# Mutating a nanobody against a DUF2019 protein

The starting design was a 116-residue nanobody that had no reliable modelled position on its target, a DUF2019 domain-containing protein from Eubacteriales. Structures and binding outcomes here are all computed, so experiments might disagree.

Target sequence: MDGIQQIIQDFIEASIKQEEATLAGKHKVMNKRYSEIKDLTAKLRELGDNSLEVLIPLLSHENSYVRYNASFAIIPINPEKAKEVIKEISQQKSSIGFTAMMVLRELENGNLKLMHKFDIFG

Starting nanobody: EVQLVESGGGLVQAGGSLRLSCAASGSIDSINMMGWYRQAPGKQRVVVASIDYRGRAFYSNSVKGRFTISRDNAKNTVYLQMNSLKPEDTAVYYCWLLKDFIENYWGQGTQVTVSS

Residues are numbered sequentially along each chain, without an antibody numbering scheme. CDR1, CDR2 and CDR3 are the nanobody's binding loops.

## 1. L98→K

Binder L98, in CDR3, had no contacts that could be assigned. The L98→K variant showed poorer predicted binding than the start. It too lacked a dependable pose, leaving the cause unknown.

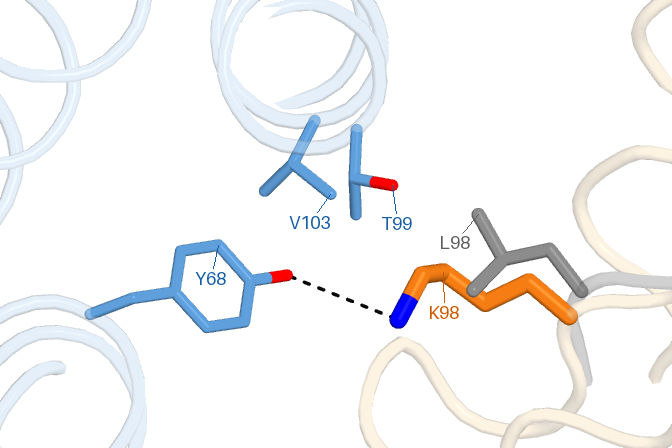
L98→K with target Y68, T99 and V103 (old side chain gray, new orange, target residues blue). Each close-up shows one of several predicted models, with close polar atoms joined by dashes; the text follows the consensus of the predictions, so the two can differ.

## 2. L98→N

The same leucine became a small, polar asparagine. L98→N seemed to enhance predicted affinity, and this candidate became the running best. A credible pose emerged, though N98 only grazed target T99, too little contact to explain the gain.

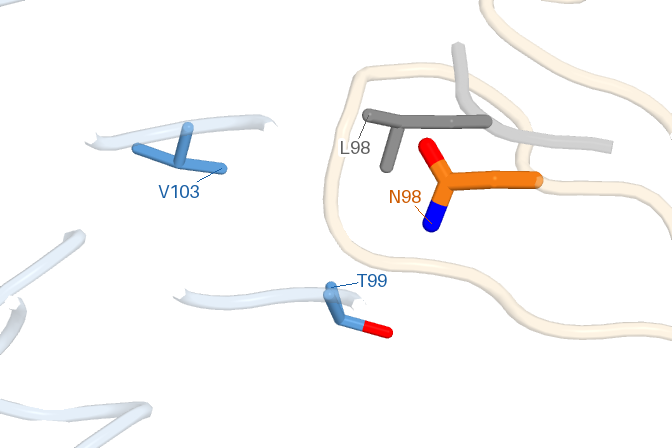
L98→N with target T99 and V103.

## 3. S50→M and Y53→H

In CDR2, S50 rested against target F98, while Y53 hydrogen-bonded to target E106 and lay against it and F118. Bottom line on the pair: much poorer predicted binding. The pose became uncertain. Methionine may have crowded F98, or histidine may have fallen short of tyrosine's partners.

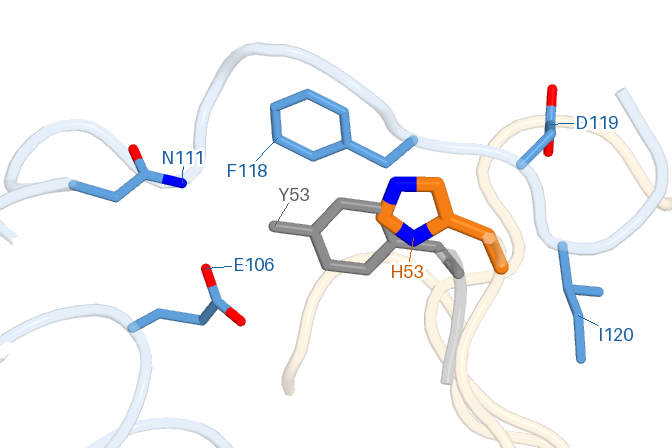
Y53→H, laid onto the earlier design's pose, with target E106 and F118.

## 4. D100→N and Y105→V

In CDR3, D100 formed a salt bridge with target K38, and Y105 leaned on target N31. Status of this candidate: predicted affinity diminished versus the running best. No reliable pose remained. Asparagine cannot form a salt bridge and valine has little reach, so either could have contributed.

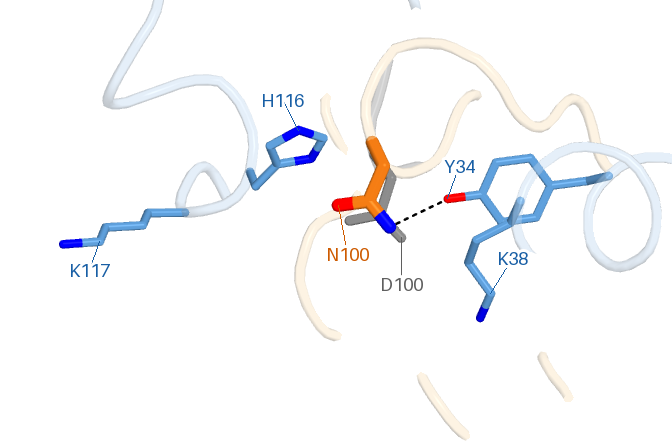
D100→N with target Y34 and K38.

## 5. F101→L and Y105→M

Binder F101 nestled against target F72, V103, E106 and L114, its backbone hydrogen-bonded to Y68; binder Y105 touched target N31. The sequence containing both mutations was predicted to bind more loosely. Its placement was unresolved, perhaps because flexible aliphatic chains substituted poorly for flat rings.

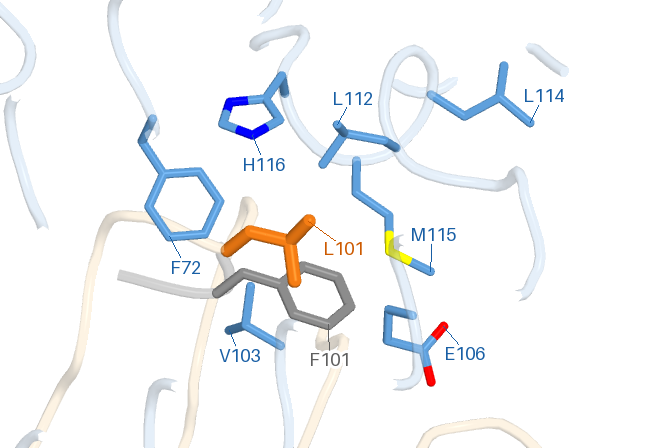
F101→L with target F72, V103, E106 and L114.

## 6. E103→Y

CDR3's E103 lay against target Y34 and formed a salt bridge with K38. The E103→Y variant showed poorer modelled binding. It had no trustworthy pose, and this lone mutation suggested that the charge pairing with K38 mattered.

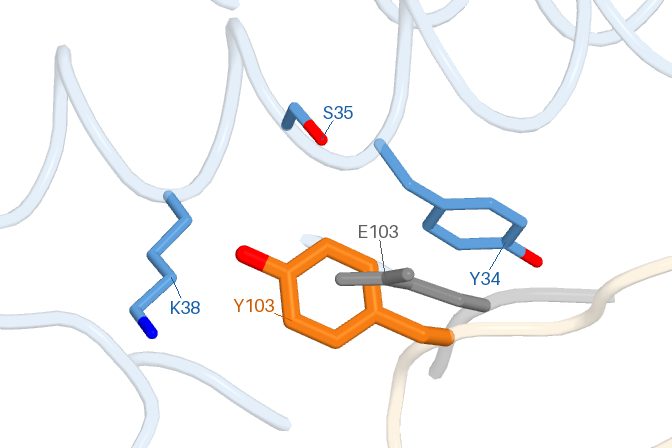
E103→Y with target Y34, S35 and K38.

## 7. Y53→T and F101→I

Binder Y53 met target E106 and F118, while binder F101 occupied the patch around target F72, V103 and L114. The pair seemed to diminish predicted affinity sharply. The model no longer settled on a pose, plausibly because two smaller, branched side chains covered less surface.

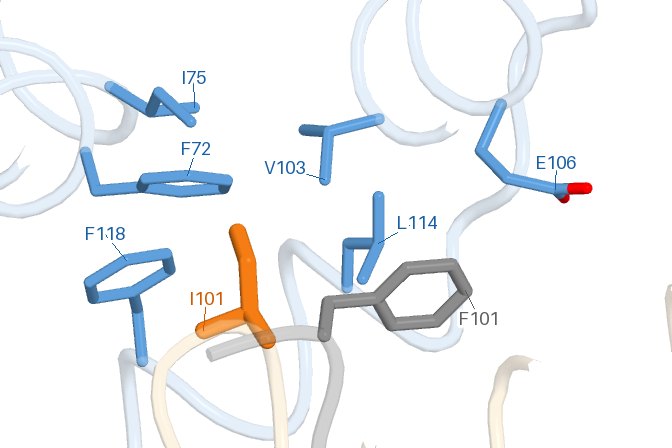
F101→I with target F72, V103, E106 and L114.

## 8. M33→F and D52→S

CDR1's M33 touched target M102, and CDR2's D52 sat near the similarly negative target E106. Bottom line on these mutations: greatly improved predicted binding, and a new running best.

F33 spread across target M102, V103 and E106, while S52 brushed E106. The pose shifted: binder R56 gained packing and a hydrogen bond with target N109, and the backbone of binder A57 bonded to target R105. Binder Y53 lost its hydrogen bond to E106, and F101 its packing there. Broader nonpolar contact and relief of charge repulsion were both plausible causes, but neither was isolated.

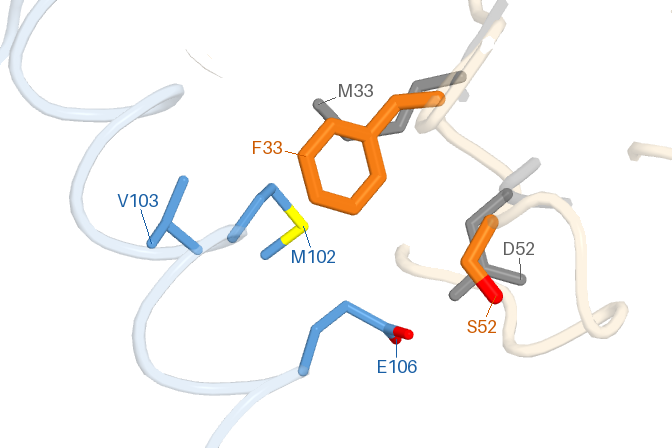
M33→F and D52→S with target M102, V103 and E106.

## 9. N104→L

CDR3's N104 hydrogen-bonded to target T99 and, through a backbone bond, to Y34. Status of N104→L: predicted affinity greatly diminished versus the running best.

Leucine only skimmed target M30, N31, Y34, I96 and T99. Binder A57 lost its bond to target R105, and binder F101 and I102 lost contact with target V103 and Y68, respectively. A polar side chain here probably helped seat the loop.

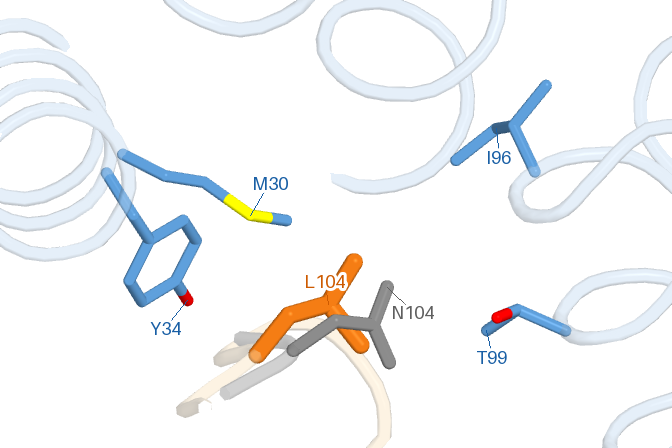
N104→L with target M30, Y34, I96 and T99.

## 10. F101→I and E103→I

Binder F101 now contacted target Y68, F72, V103, K113, L114 and K117; binder E103 still met target Y34 and K38. The sequence containing both isoleucines was predicted to bind far more loosely.

I101 traded K113, L114 and K117 for target M115 and I120. I103 kept Y34 but lost the salt bridge, and binder A57's bond to target R105 disappeared. Losing either the ring or the charge could have been costly.

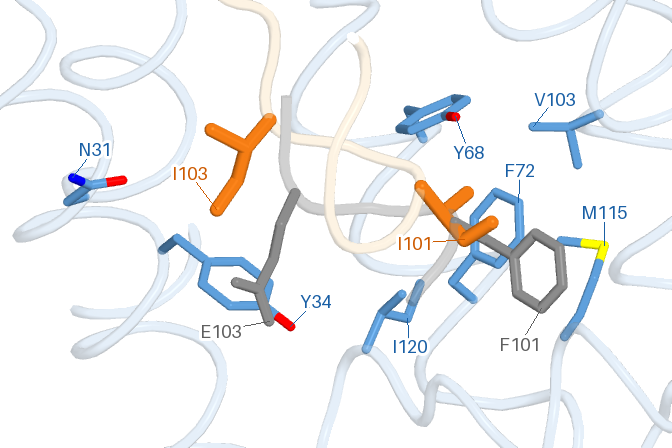
F101→I and E103→I with target Y34, Y68, F72, V103, M115 and I120.

## 11. N32→D and N104→D

CDR1's N32 grazed target K113, and binder N104 bonded to target Y34 and T99. The double-aspartate variant showed better predicted binding and became the running best.

D32 formed a salt bridge with K113. D104 gave up the T99 bond but kept the backbone bond to Y34 and settled against that residue. Binder R56 also came near the like-charged target R105. The new salt bridge was an appealing explanation, though the mutations were not tested separately.

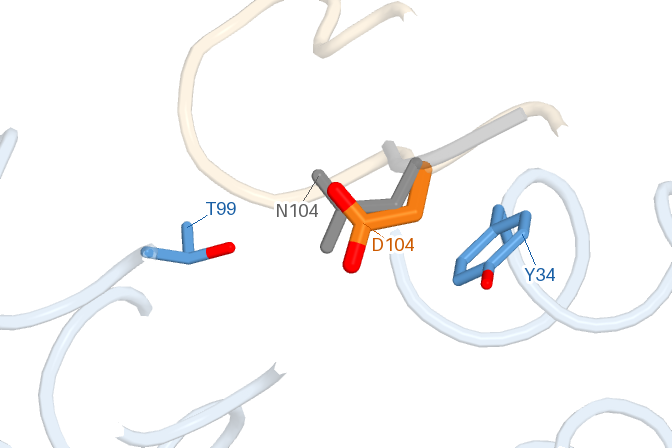
N104→D with target Y34 and T99.

## 12. F33→D and Y105→F

Binder F33 covered target M102, V103 and E106, while binder Y105 rested on target N31. Together the mutations seemed to diminish predicted affinity severely. No convincing pose survived. Aspartate was the likelier culprit, bringing negative charge to a nonpolar patch beside E106, but it was not tested alone.

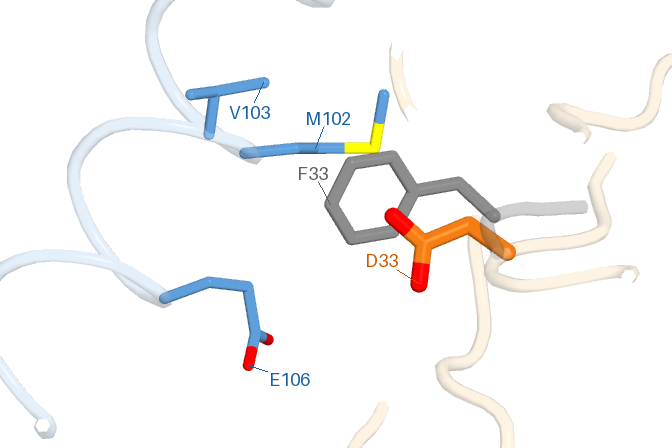
F33→D with target M102, V103 and E106.

## 13. Y105→H

Binder Y105's contact was again with target N31. Bottom line on Y105→H: predicted binding essentially unaffected, so tyrosine stayed. Histidine kept that contact and added a hydrogen bond to N31, while binder E103 lost packing against target K38. These changes may have offset each other.

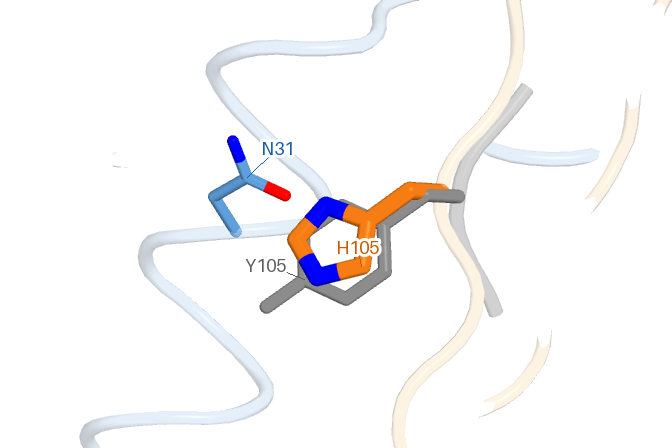
Y105→H with target N31.

## 14. F33→I and D100→V

Binder F33 lay over target M102, V103 and E106, and binder D100 paired with target K38. Status of the pair: predicted affinity far below the running best. The pose became unreliable, possibly because both an aromatic contact and a salt bridge were removed.

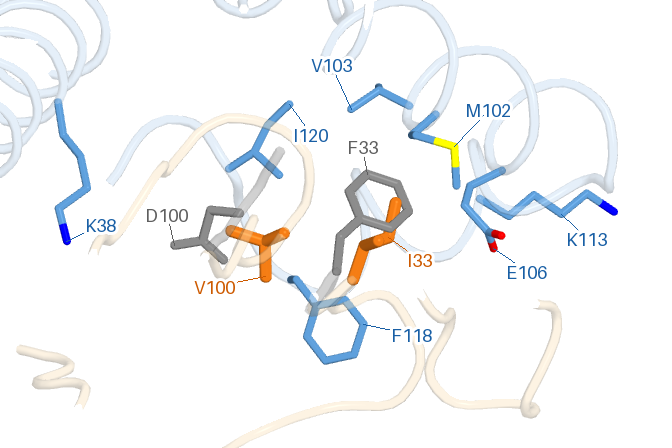
F33→I and D100→V with target K38, M102, V103 and E106.

## 15. F58→W

CDR2's F58 sat against target F98 and M101. The sequence containing F58→W was predicted to bind about as tightly, and phenylalanine was kept.

Tryptophan additionally reached target M102 and R105, and binder R56 no longer sat near R105's like charge. However, binder E103 lost packing with target K38, and binder D104 lost its backbone bond to target Y34. Local gains apparently balanced distant losses.

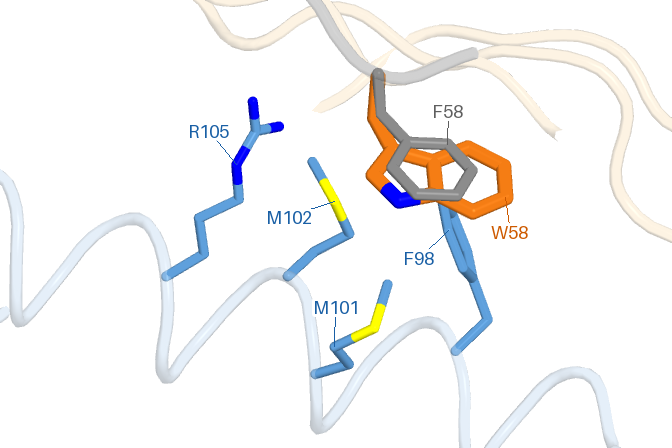
F58→W with target F98, M101, M102 and R105.

## 16. F101→I and Y105→F

Binder F101 filled the site between target F72, V103, K113, L114 and K117; binder Y105 touched target N31. This variant showed much poorer predicted binding.

I101 lost K113, while F105 kept N31. Binder D32 gained a salt bridge with target K117, but binder R56 lost its R105 packing and N109 hydrogen bond, and binder E103 its K38 packing. Every candidate replacing F101 fared worse, suggesting that its ring mattered, although each carried another mutation.

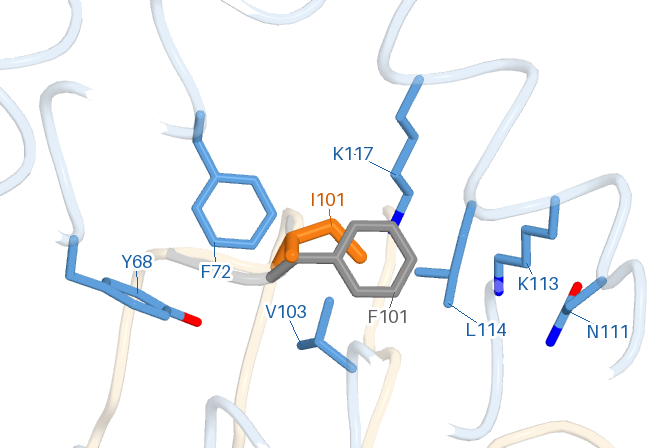
F101→I with target Y68, F72, V103, K113, L114 and K117.

## 17. I102→L and D104→F

CDR3's I102 pressed against target Y68 and F72, while binder D104 held target Y34. These mutations seemed to reduce predicted affinity greatly.

L102 kept its partners and added Y34. F104 lost Y34, backbone bond included, and rested on target T99; binder E103 also lost packing with target K38. The result echoed N104→L, suggesting that hydrophobic residues suited position 104 poorly, though L102 may have contributed.

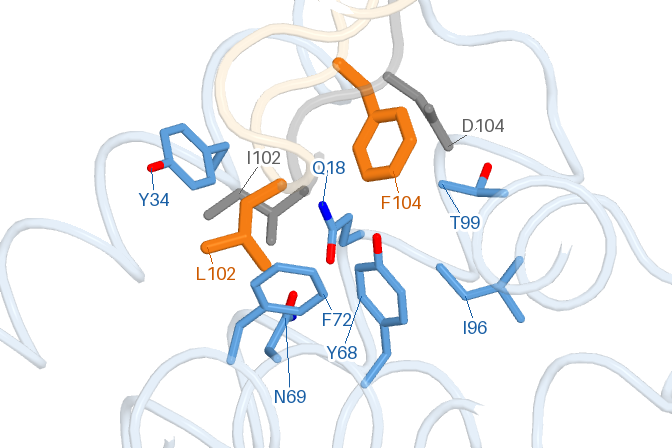
I102→L and D104→F with target Y34, Y68, F72 and T99.

## 18. F33→V and D104→V

Binder F33 spanned target M102, V103 and E106, and binder D104 bonded to target Y34. Bottom line on the two valines: far poorer predicted binding. The pose was indeterminate, consistent with position 33 favoring a ring, position 104 favoring polarity, or both.

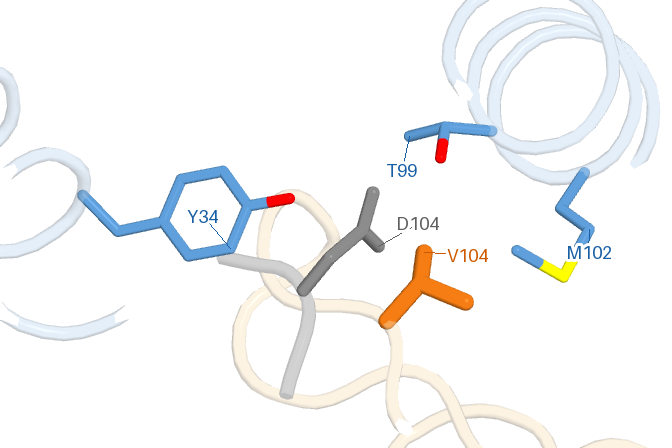
D104→V with target Y34, T99 and M102.

## What the predictions favor

The best design was candidate 11, carrying N32→D, M33→F, D52→S, L98→N and N104→D. It had a confidently modelled interface and far better predicted binding than the start.

Final nanobody: EVQLVESGGGLVQAGGSLRLSCAASGSIDSIDFMGWYRQAPGKQRVVVASISYRGRAFYSNSVKGRFTISRDNAKNTVYLQMNSLKPEDTAVYYCWLNKDFIEDYWGQGTQVTVSS

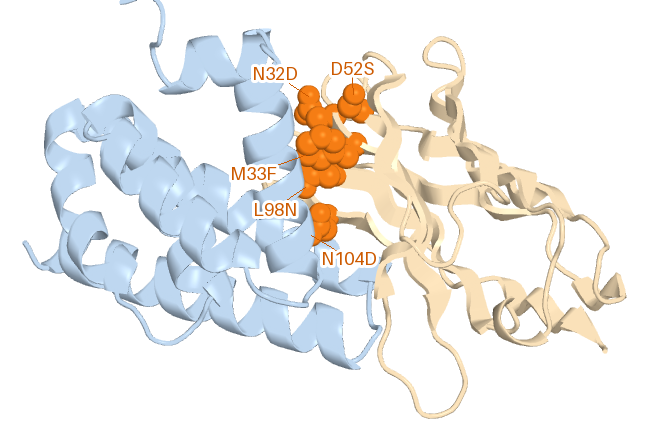
The final complex, with the target pale blue, the binder pale orange and side chains that differ from the start as orange spheres.

On this mostly helical site, the predictions favor aromatic cover for nonpolar patches: binder F33 over target M102 and V103, binder F101 among target F72, V103 and L114, and binder F58 and W96 against target F98. They favor acids opposite the target's lysines, with binder D32 facing K113 and binder D100 and E103 facing K38. Small polar residues suit binder positions 52, 98 and 104, while binder R56 pairs with target E106 and bonds to N109.

Histidine at binder position 105 and tryptophan at 58 were tolerated without predicted gain. Subject to the ambiguity of paired mutations, the predictions argue against losing the rings at 33 and 101, removing the acids facing target K38, placing negative charge beside target E106, or making binder position 104 hydrophobic.